User: The surface this minibinder covers is a helix and its neighbouring loops on an aminotransferase class V domain-containing protein from Sphingopyxis.

Target: MAERFHLPPGATYLKSHSVGCQPRAAETLLRDRLLTPWRETGEAWPHWLEAIDQWRAALAGLIGAEAQDLCPATNVSAGLSRYISALGTATTRRTILLAPSAFPTIGYVASGLAAAGWKTGYLPADADVRDPASWAAALDDDVALVVAMHVSSVSGALTDVAAVAAAAKTAGARCIADCAQSVGVVPVTPALWGVDAVLGTSVKWLCGGPGAAWLWVAPHDRSTLDPMERGWWSHENPFEMDIADFRYAPDARRWWGGTPDVAPFILSTAGIGEIAAIGVPAIRGHNAALQAMLRDALEARTPQWRWPSGAIGGTLCIDTGTDQPRVAAALERHNLRADFRGSILRVSFHAYNDAADAHAAAEALS

Starting binder: SDEVLEKLREALDDEDISESQAYELLDYLVRHANTDEEAEEVMEVLEEYKDSDSPAVKQFIEEFEGFAIMRKLNKAR

A model of the two together, with the target as the first chain:
Amino acid sequence: MAERFHLPPGATYLKSHSVGCQPRAAETLLRDRLLTPWRETGEAWPHWLEAIDQWRAALAGLIGAEAQDLCPATNVSAGLSRYISALGTATTRRTILLAPSAFPTIGYVASGLAAAGWKTGYLPADADVRDPASWAAALDDDVALVVAMHVSSVSGALTDVAAVAAAAKTAGARCIADCAQSVGVVPVTPALWGVDAVLGTSVKWLCGGPGAAWLWVAPHDRSTLDPMERGWWSHENPFEMDIADFRYAPDARRWWGGTPDVAPFILSTAGIGEIAAIGVPAIRGHNAALQAMLRDALEARTPQWRWPSGAIGGTLCIDTGTDQPRVAAALERHNLRADFRGSILRVSFHAYNDAADAHAAAEALS
Amino acid sequence: SDEVLEKLREALDDEDISESQAYELLDYLVRHANTDEEAEEVMEVLEEYKDSDSPAVKQFIEEFEGFAIMRKLNKAR
């Protein structure tokens, strides 16, 4: 794996759930697809648009989707705002249903839409987000949209998003899966799930750096929902240049907006290329084995900590309680790279981790 | 062991497994079938399900095969 990624020297890197390691191909791809065409051709835009098309194709291959269903976004918040803006004219329903354990940006986006008549609903605090009955019980006839975290960033919980999508559909609501904590380590298959949209980002498990998020829209909505955010890249013909005559592009480009970002998506392509070459299922099996190894070595020796129960994604999220300061000091002393959400320790293993990393963590944290 | 292989067959015969159930099976197998011989026994059983119509079963098979490949590659180093 050292031939594919730059690893931090002298450290045990256990925080790919926050920032994936840099692909060795990233510099070459950025040079060849951004910098060289800019410097040398006098025709930069055809090359830059081709680079974005290559990104759409690479991501489509990774998630079993079609490139025409994918749209770049700067971040998950922008993608979500864009999607909800299109729902406002497609339904009279006005409730967005979340779990209280969702990543906060989802709630902040939803709360900002109150001025447009949107309401935020929450599952009960004690509901099991993995159980589709919890969602079905909260789905009423005013729910327009469910936003489900495929994998929780604070608990690591893996949600059966296909079952949540089915419950939403029965209630007449749409379902988005946020895959920021899954794409690259847990298989993401939106068409098989039957969700209406997916959000994701490249900076974490895809090893693509910041600024390359994305929106996938199901084919049944891709060309019939009209996002309020328009720009010339949303236009059927971007170079028509008639200010009075807007027509949406026929595919997911309609969701795009103004002048595209390029460099983040080239870097994302480098990350996706390495992840696809290894294979997401292989990464998942490897991740699961290293998680089990750490749990087997440490859980019984830490009865005061709360270890996750049930199905999880790629991250072990362990509540260390009042031990948090001691655990933080141990991470520093042993040169482990992990992080906290409050007292919750987050530890993750990617393709470039091995059993020595799991053993080092078990020794340092006991 | 025969108990591990029987549990595997029971789960996969259902073909109605959820993503959560597939993870729990994967976690169980990486804990209980972690020698080369044990992994090969599991893969022989998985061969019987390779033509499954269930996407979850196919995905699970690929995940366990990936674990076994990665384990062998890491041991060779």

How do they meet?

Model: Binder helices 2 and 4 lie against the target helix spanning P281 to D296 and reach the target loops bearing D160 and P187. Structures and outcomes here are computed, not measured, with each edit's effect inferred from how a model scores the predicted interface.

User: What happens with S20K and E62L in the binder?

Model: The variant is far inferior to the start by the score. Originally, S20 hydrogen-bonds to target D160 and E62 rests on target P281. The variant cannot be placed reliably, so its new contacts are unknown.

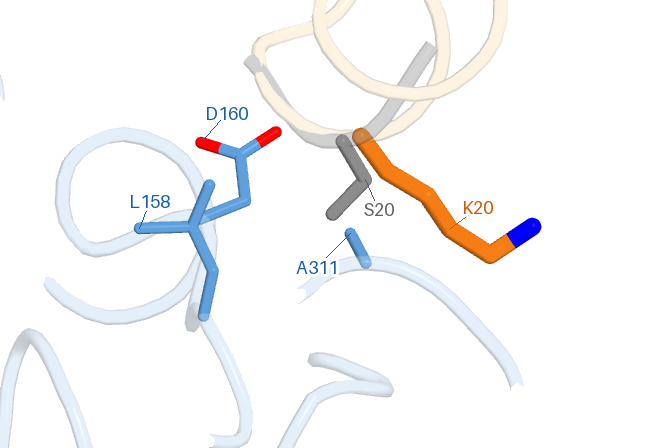
S20K is shown near target L158, D160 and A311, with the old side chain gray, the new one orange and target residues blue. Each close-up shows one of several predicted models, with close polar atoms joined by dashes; the text counts only contacts that most of the models share.

User: And L26F with E63D?

Model: By the score, this is far inferior to the start. L26 sits against target A288, and E63 against target P281 and R284. A bulkier ring or a shorter acid might fit poorly, but no dependable pose emerges to check either idea.

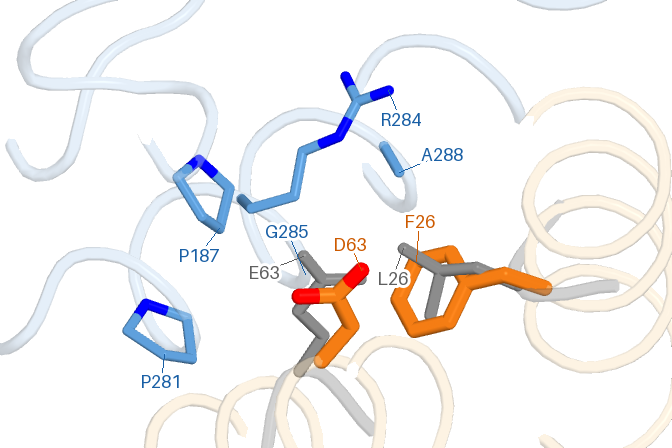
E63D and L26F are shown with target P281, R284 and A288.

User: What about Q59W, E62M and R77Y?

Model: They score far below the start. Q59 and E62 originally cover target P187 and P281, while R77 only grazes target M1 and E3. The variant's placement is uncertain, so contacts cannot explain the drop.

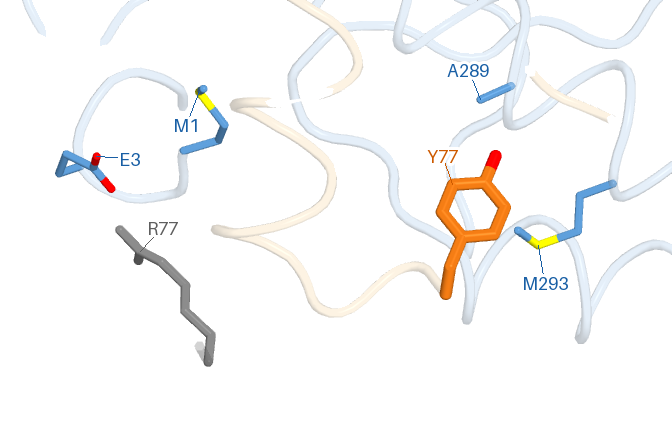
R77Y is overlaid on the earlier pose near target M1 and E3.

User: How do E62D, E63K and M70L fare?

Model: This variant is also far inferior by the score, with no trustworthy pose. It alters both glutamates lying on target P281 and the methionine touching target M1 and H286, so no single edit can be blamed.

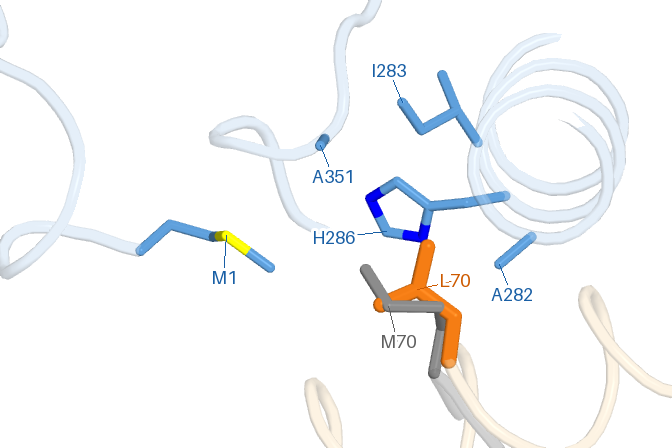
M70L is shown among target M1, A282, H286 and A351.

User: And V30A with E63K?

Model: The score puts it far below the start, and its position is unresolved. Alanine may lose V30's contact with target A289, while lysine may bring positive charge too near target R284.

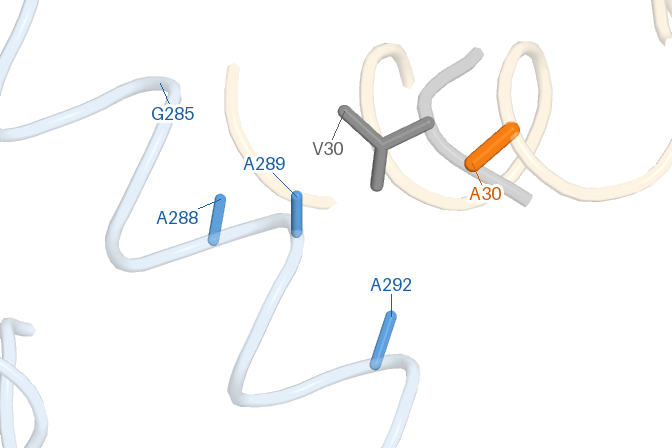
V30A is overlaid on the earlier pose beside target A288, A289 and A292.

User: What do I69M and M70F do?

Model: The variant is superior by the score and becomes the best design so far, carrying both edits forward. F70 keeps methionine's contacts with target M1 and H286 and adds target I278, A282 and A351. Position 69 goes from no consistent contact to brushing target A282. The ring plausibly fills a largely nonpolar pocket, though the two edits are not tested apart.

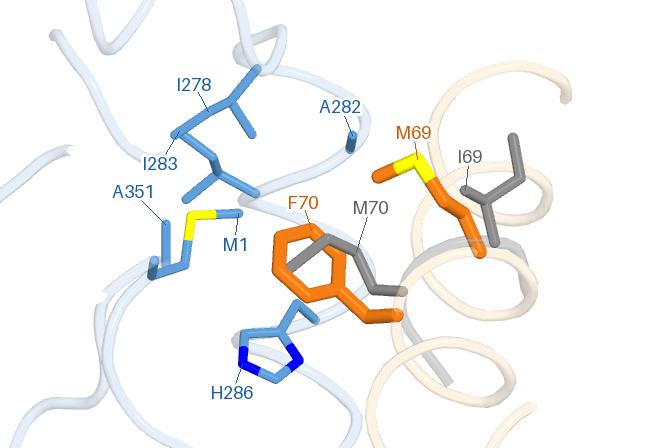
M70F and I69M are shown with target M1, I278, A282, H286 and A351.

User: From there, what about L26Y, F67L and F70Y?

Model: The result is far inferior by the score. L26 and F67 lie along the target helix around G285, where small target residues probably demand a close fit, and tyrosine adds a polar hydroxyl to F70's ring. Without a reliable pose, the cause stays open.

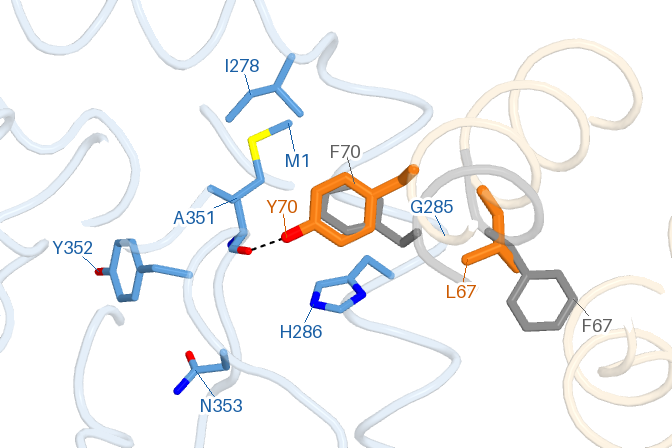
F70Y and F67L are shown near target I278, G285, H286 and A351.

User: And E19L, S20G and E63L?

Model: By the score, they are far inferior to the best design so far. E19 and S20 give up hydrogen bonds to target H150 and D160, leaving L19 resting on D160 and G20 skimming target A311. L63 retains target P281 and R284 and adds P187, so the damage more likely arises at positions 19 and 20.

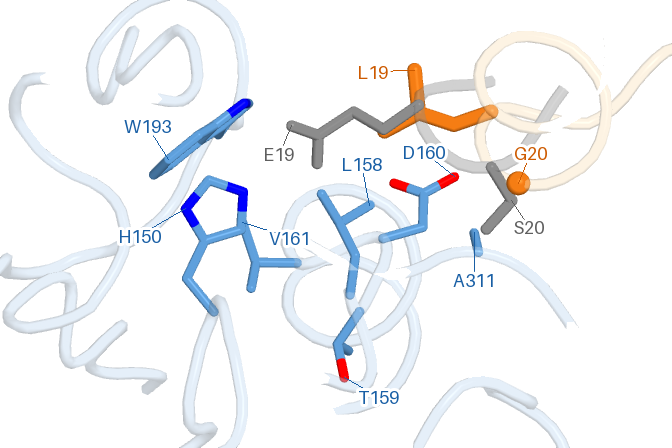
E19L and S20G are shown with target H150, D160, W193 and A311.

User: What comes of E19Q, R31N and E62K?

Model: This variant scores far lower and has no credible placement. The edits change the charge of E19 by target H150, of E62 by target P281, and of R31, which forms a salt bridge with target D296. Any of these could matter.

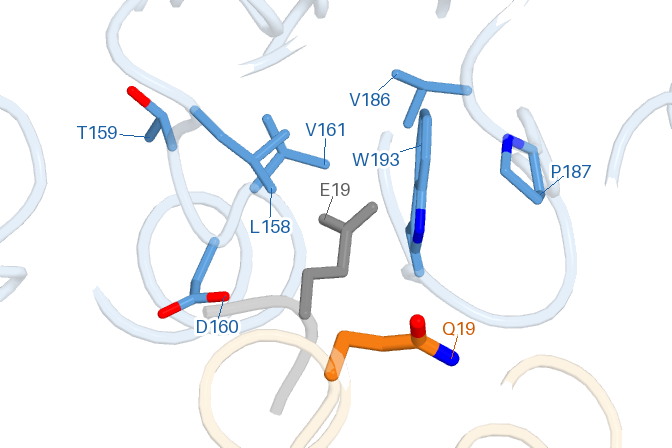
E19Q is overlaid on the earlier pose near target L158, D160 and W193.

User: What if R31N comes with S18T?

Model: That pair is far inferior by the score. T18 meets target D160 more fully than serine does, but the short, neutral N31 hardly reaches target A292 and D296. Losing arginine's salt bridge and packing is a likely cause, although S18T may contribute.

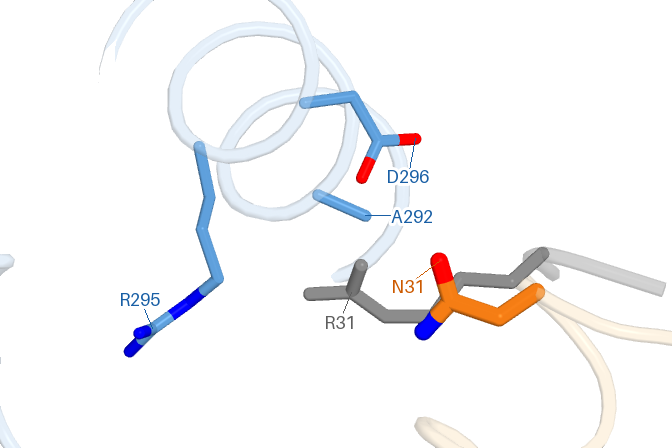
R31N is shown beside target A292, R295 and D296.

User: And R31K, F70E and N74S?

Model: By the score, the variant is far inferior. K31 keeps the positive charge but loses steady contact, including the bridge to target D296. E70 leaves target I278, A282 and A351 and hydrogen-bonds to target H286 and the A355 backbone, suggesting that the pocket disfavors a charge. Position 74 remains peripheral.

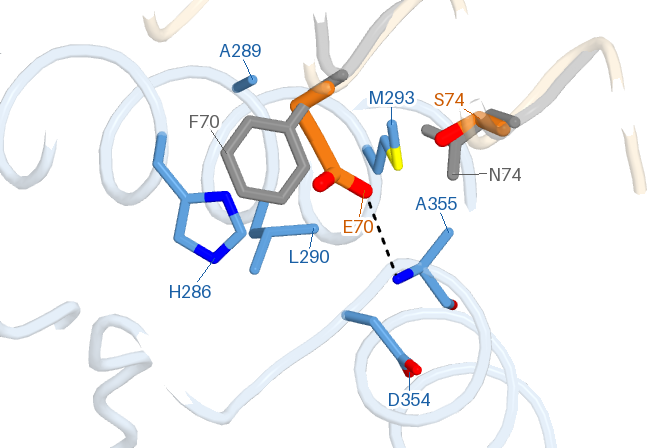
F70E and N74S are shown near target H286, M293 and A355, with the old binder overlaid on the new pose.

User: How about Y23H, A56Y and E63M?

Model: This variant is superior by the score, and all three edits join the best design so far. H23 trades tyrosine's contacts with target A311 and I312 for L158 and V186, and hydrogen-bonds to target R284. Y56 reaches target L192, where alanine has no stable contact. M63 covers target P281 and R284 as glutamate does, but with a nonpolar chain. Each could help, and their shares cannot be separated.

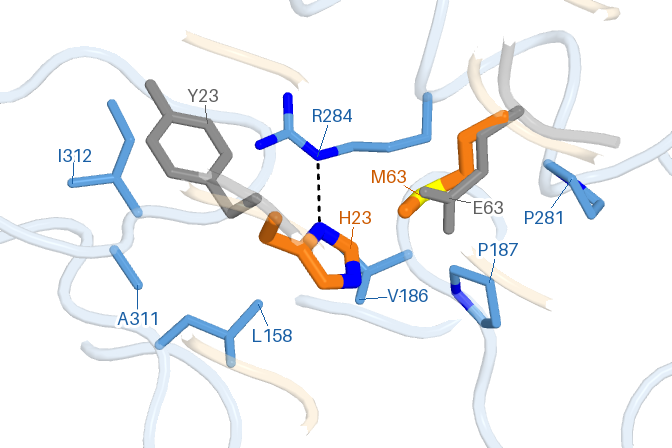
Y23H and E63M are shown with target L158, V186, P281 and R284.

User: What about D13S, S20V and Q59L?

Model: The variant is about level by the score, so it is not kept. V20 replaces serine's hydrogen bonds to target D160 with packing against target L158 and D160, which may compensate. L59 still touches target P187, and position 13 stays off the interface.

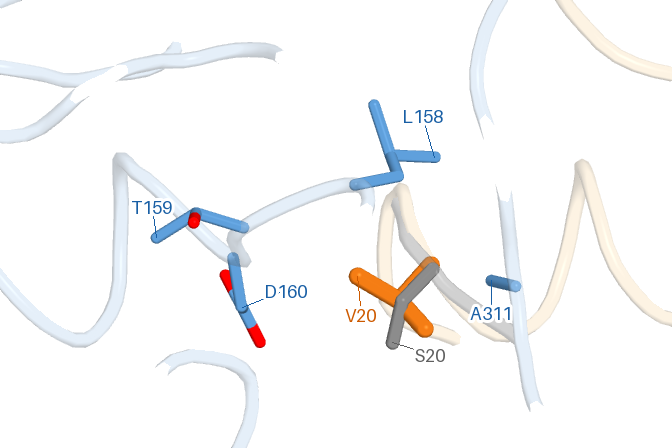
S20V is shown beside target L158, T159 and D160.

User: And H32F with N74E?

Model: The score is essentially unchanged, and neither edit is carried forward. Position 32 has no lasting target contact either way. E74 leans on target D354 where asparagine grazes target H286, with no evident benefit.

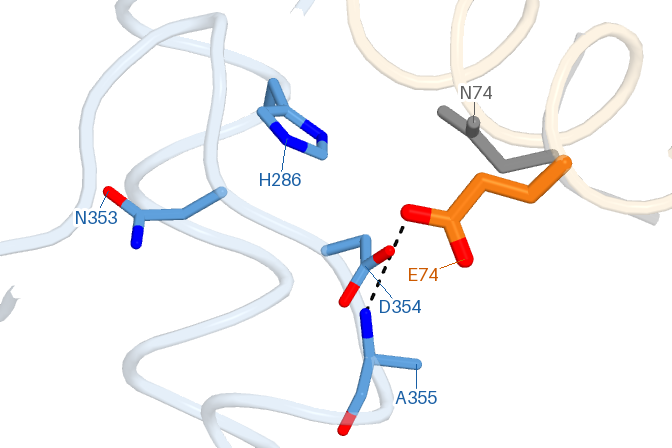
N74E is shown near target H286 and D354.

User: What happens with S20K, Q59L and F70Y?

Model: Together they are far inferior by the score. K20 loses the hydrogen bonds to target D160. Y70 keeps target M1 and H286 but loses I278, A282 and A351, perhaps because its hydroxyl is awkward to bury. L59 still meets target P187 and also appears in a level variant, so suspicion falls on the other two edits.

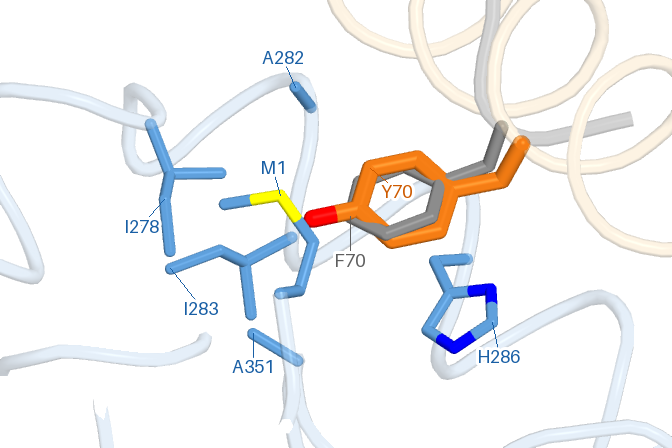
F70Y is shown among target M1, I278, A282, H286 and A351.

User: And V4Q, L29M and S52N?

Model: By the score, this roughly ties the best design so far, which stays in place. None of these positions makes steady contact with the target before or after.

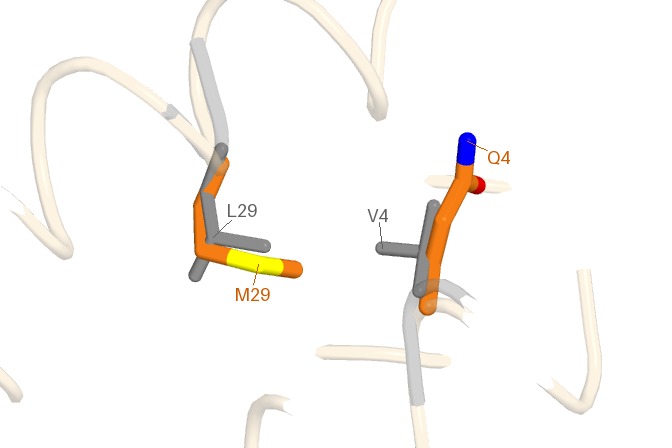
V4Q and L29M are shown with no target residue close enough to draw.

User: Which design is best overall?

Model: It carries Y23H, A56Y, E63M, I69M and M70F. It is far superior to the start by the score, and its interface is predicted with confidence.

Final binder: SDEVLEKLREALDDEDISESQAHELLDYLVRHANTDEEAEEVMEVLEEYKDSDSPYVKQFIEMFEGFAMFRKLNKAR

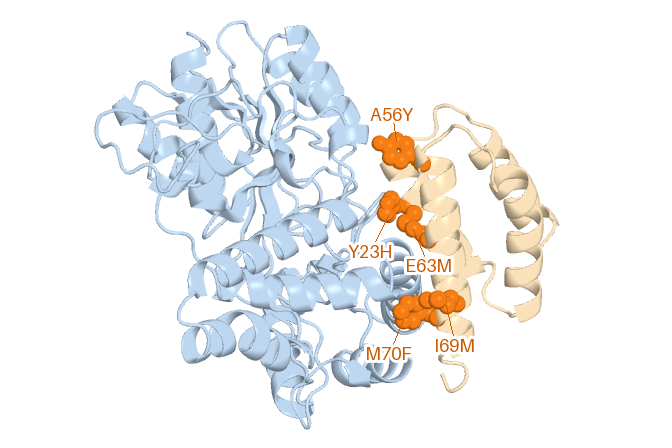
The final complex shows the target in pale blue, the binder in pale orange and side chains that differ from the start as orange spheres.

User: What does this target want from a binder?

Model: The predictions favor a nonpolar face along the target helix, formed by binder L26, V30, M63 and F67, with phenylalanine at 70 reaching target I278, A282 and A351. Binder Y56 extends the packing to target L192.

Around that face, they favor well-placed polar groups. Binder E19 hydrogen-bonds to target H150 and W193, binder S18 and S20 to target D160, and binder H23 to target R284. Binder D27 and R31 form salt bridges with target R284 and D296, respectively.

Because the edits come in groups, the warnings are tentative. The predictions disfavor tyrosine or glutamate at binder position 70, replacing E19 or R31, larger rings at 26, and lysine at 63. At position 20, valine appears tolerated, while lysine and glycine appear only in far inferior variants. Editing only positions away from the interface makes little predicted difference.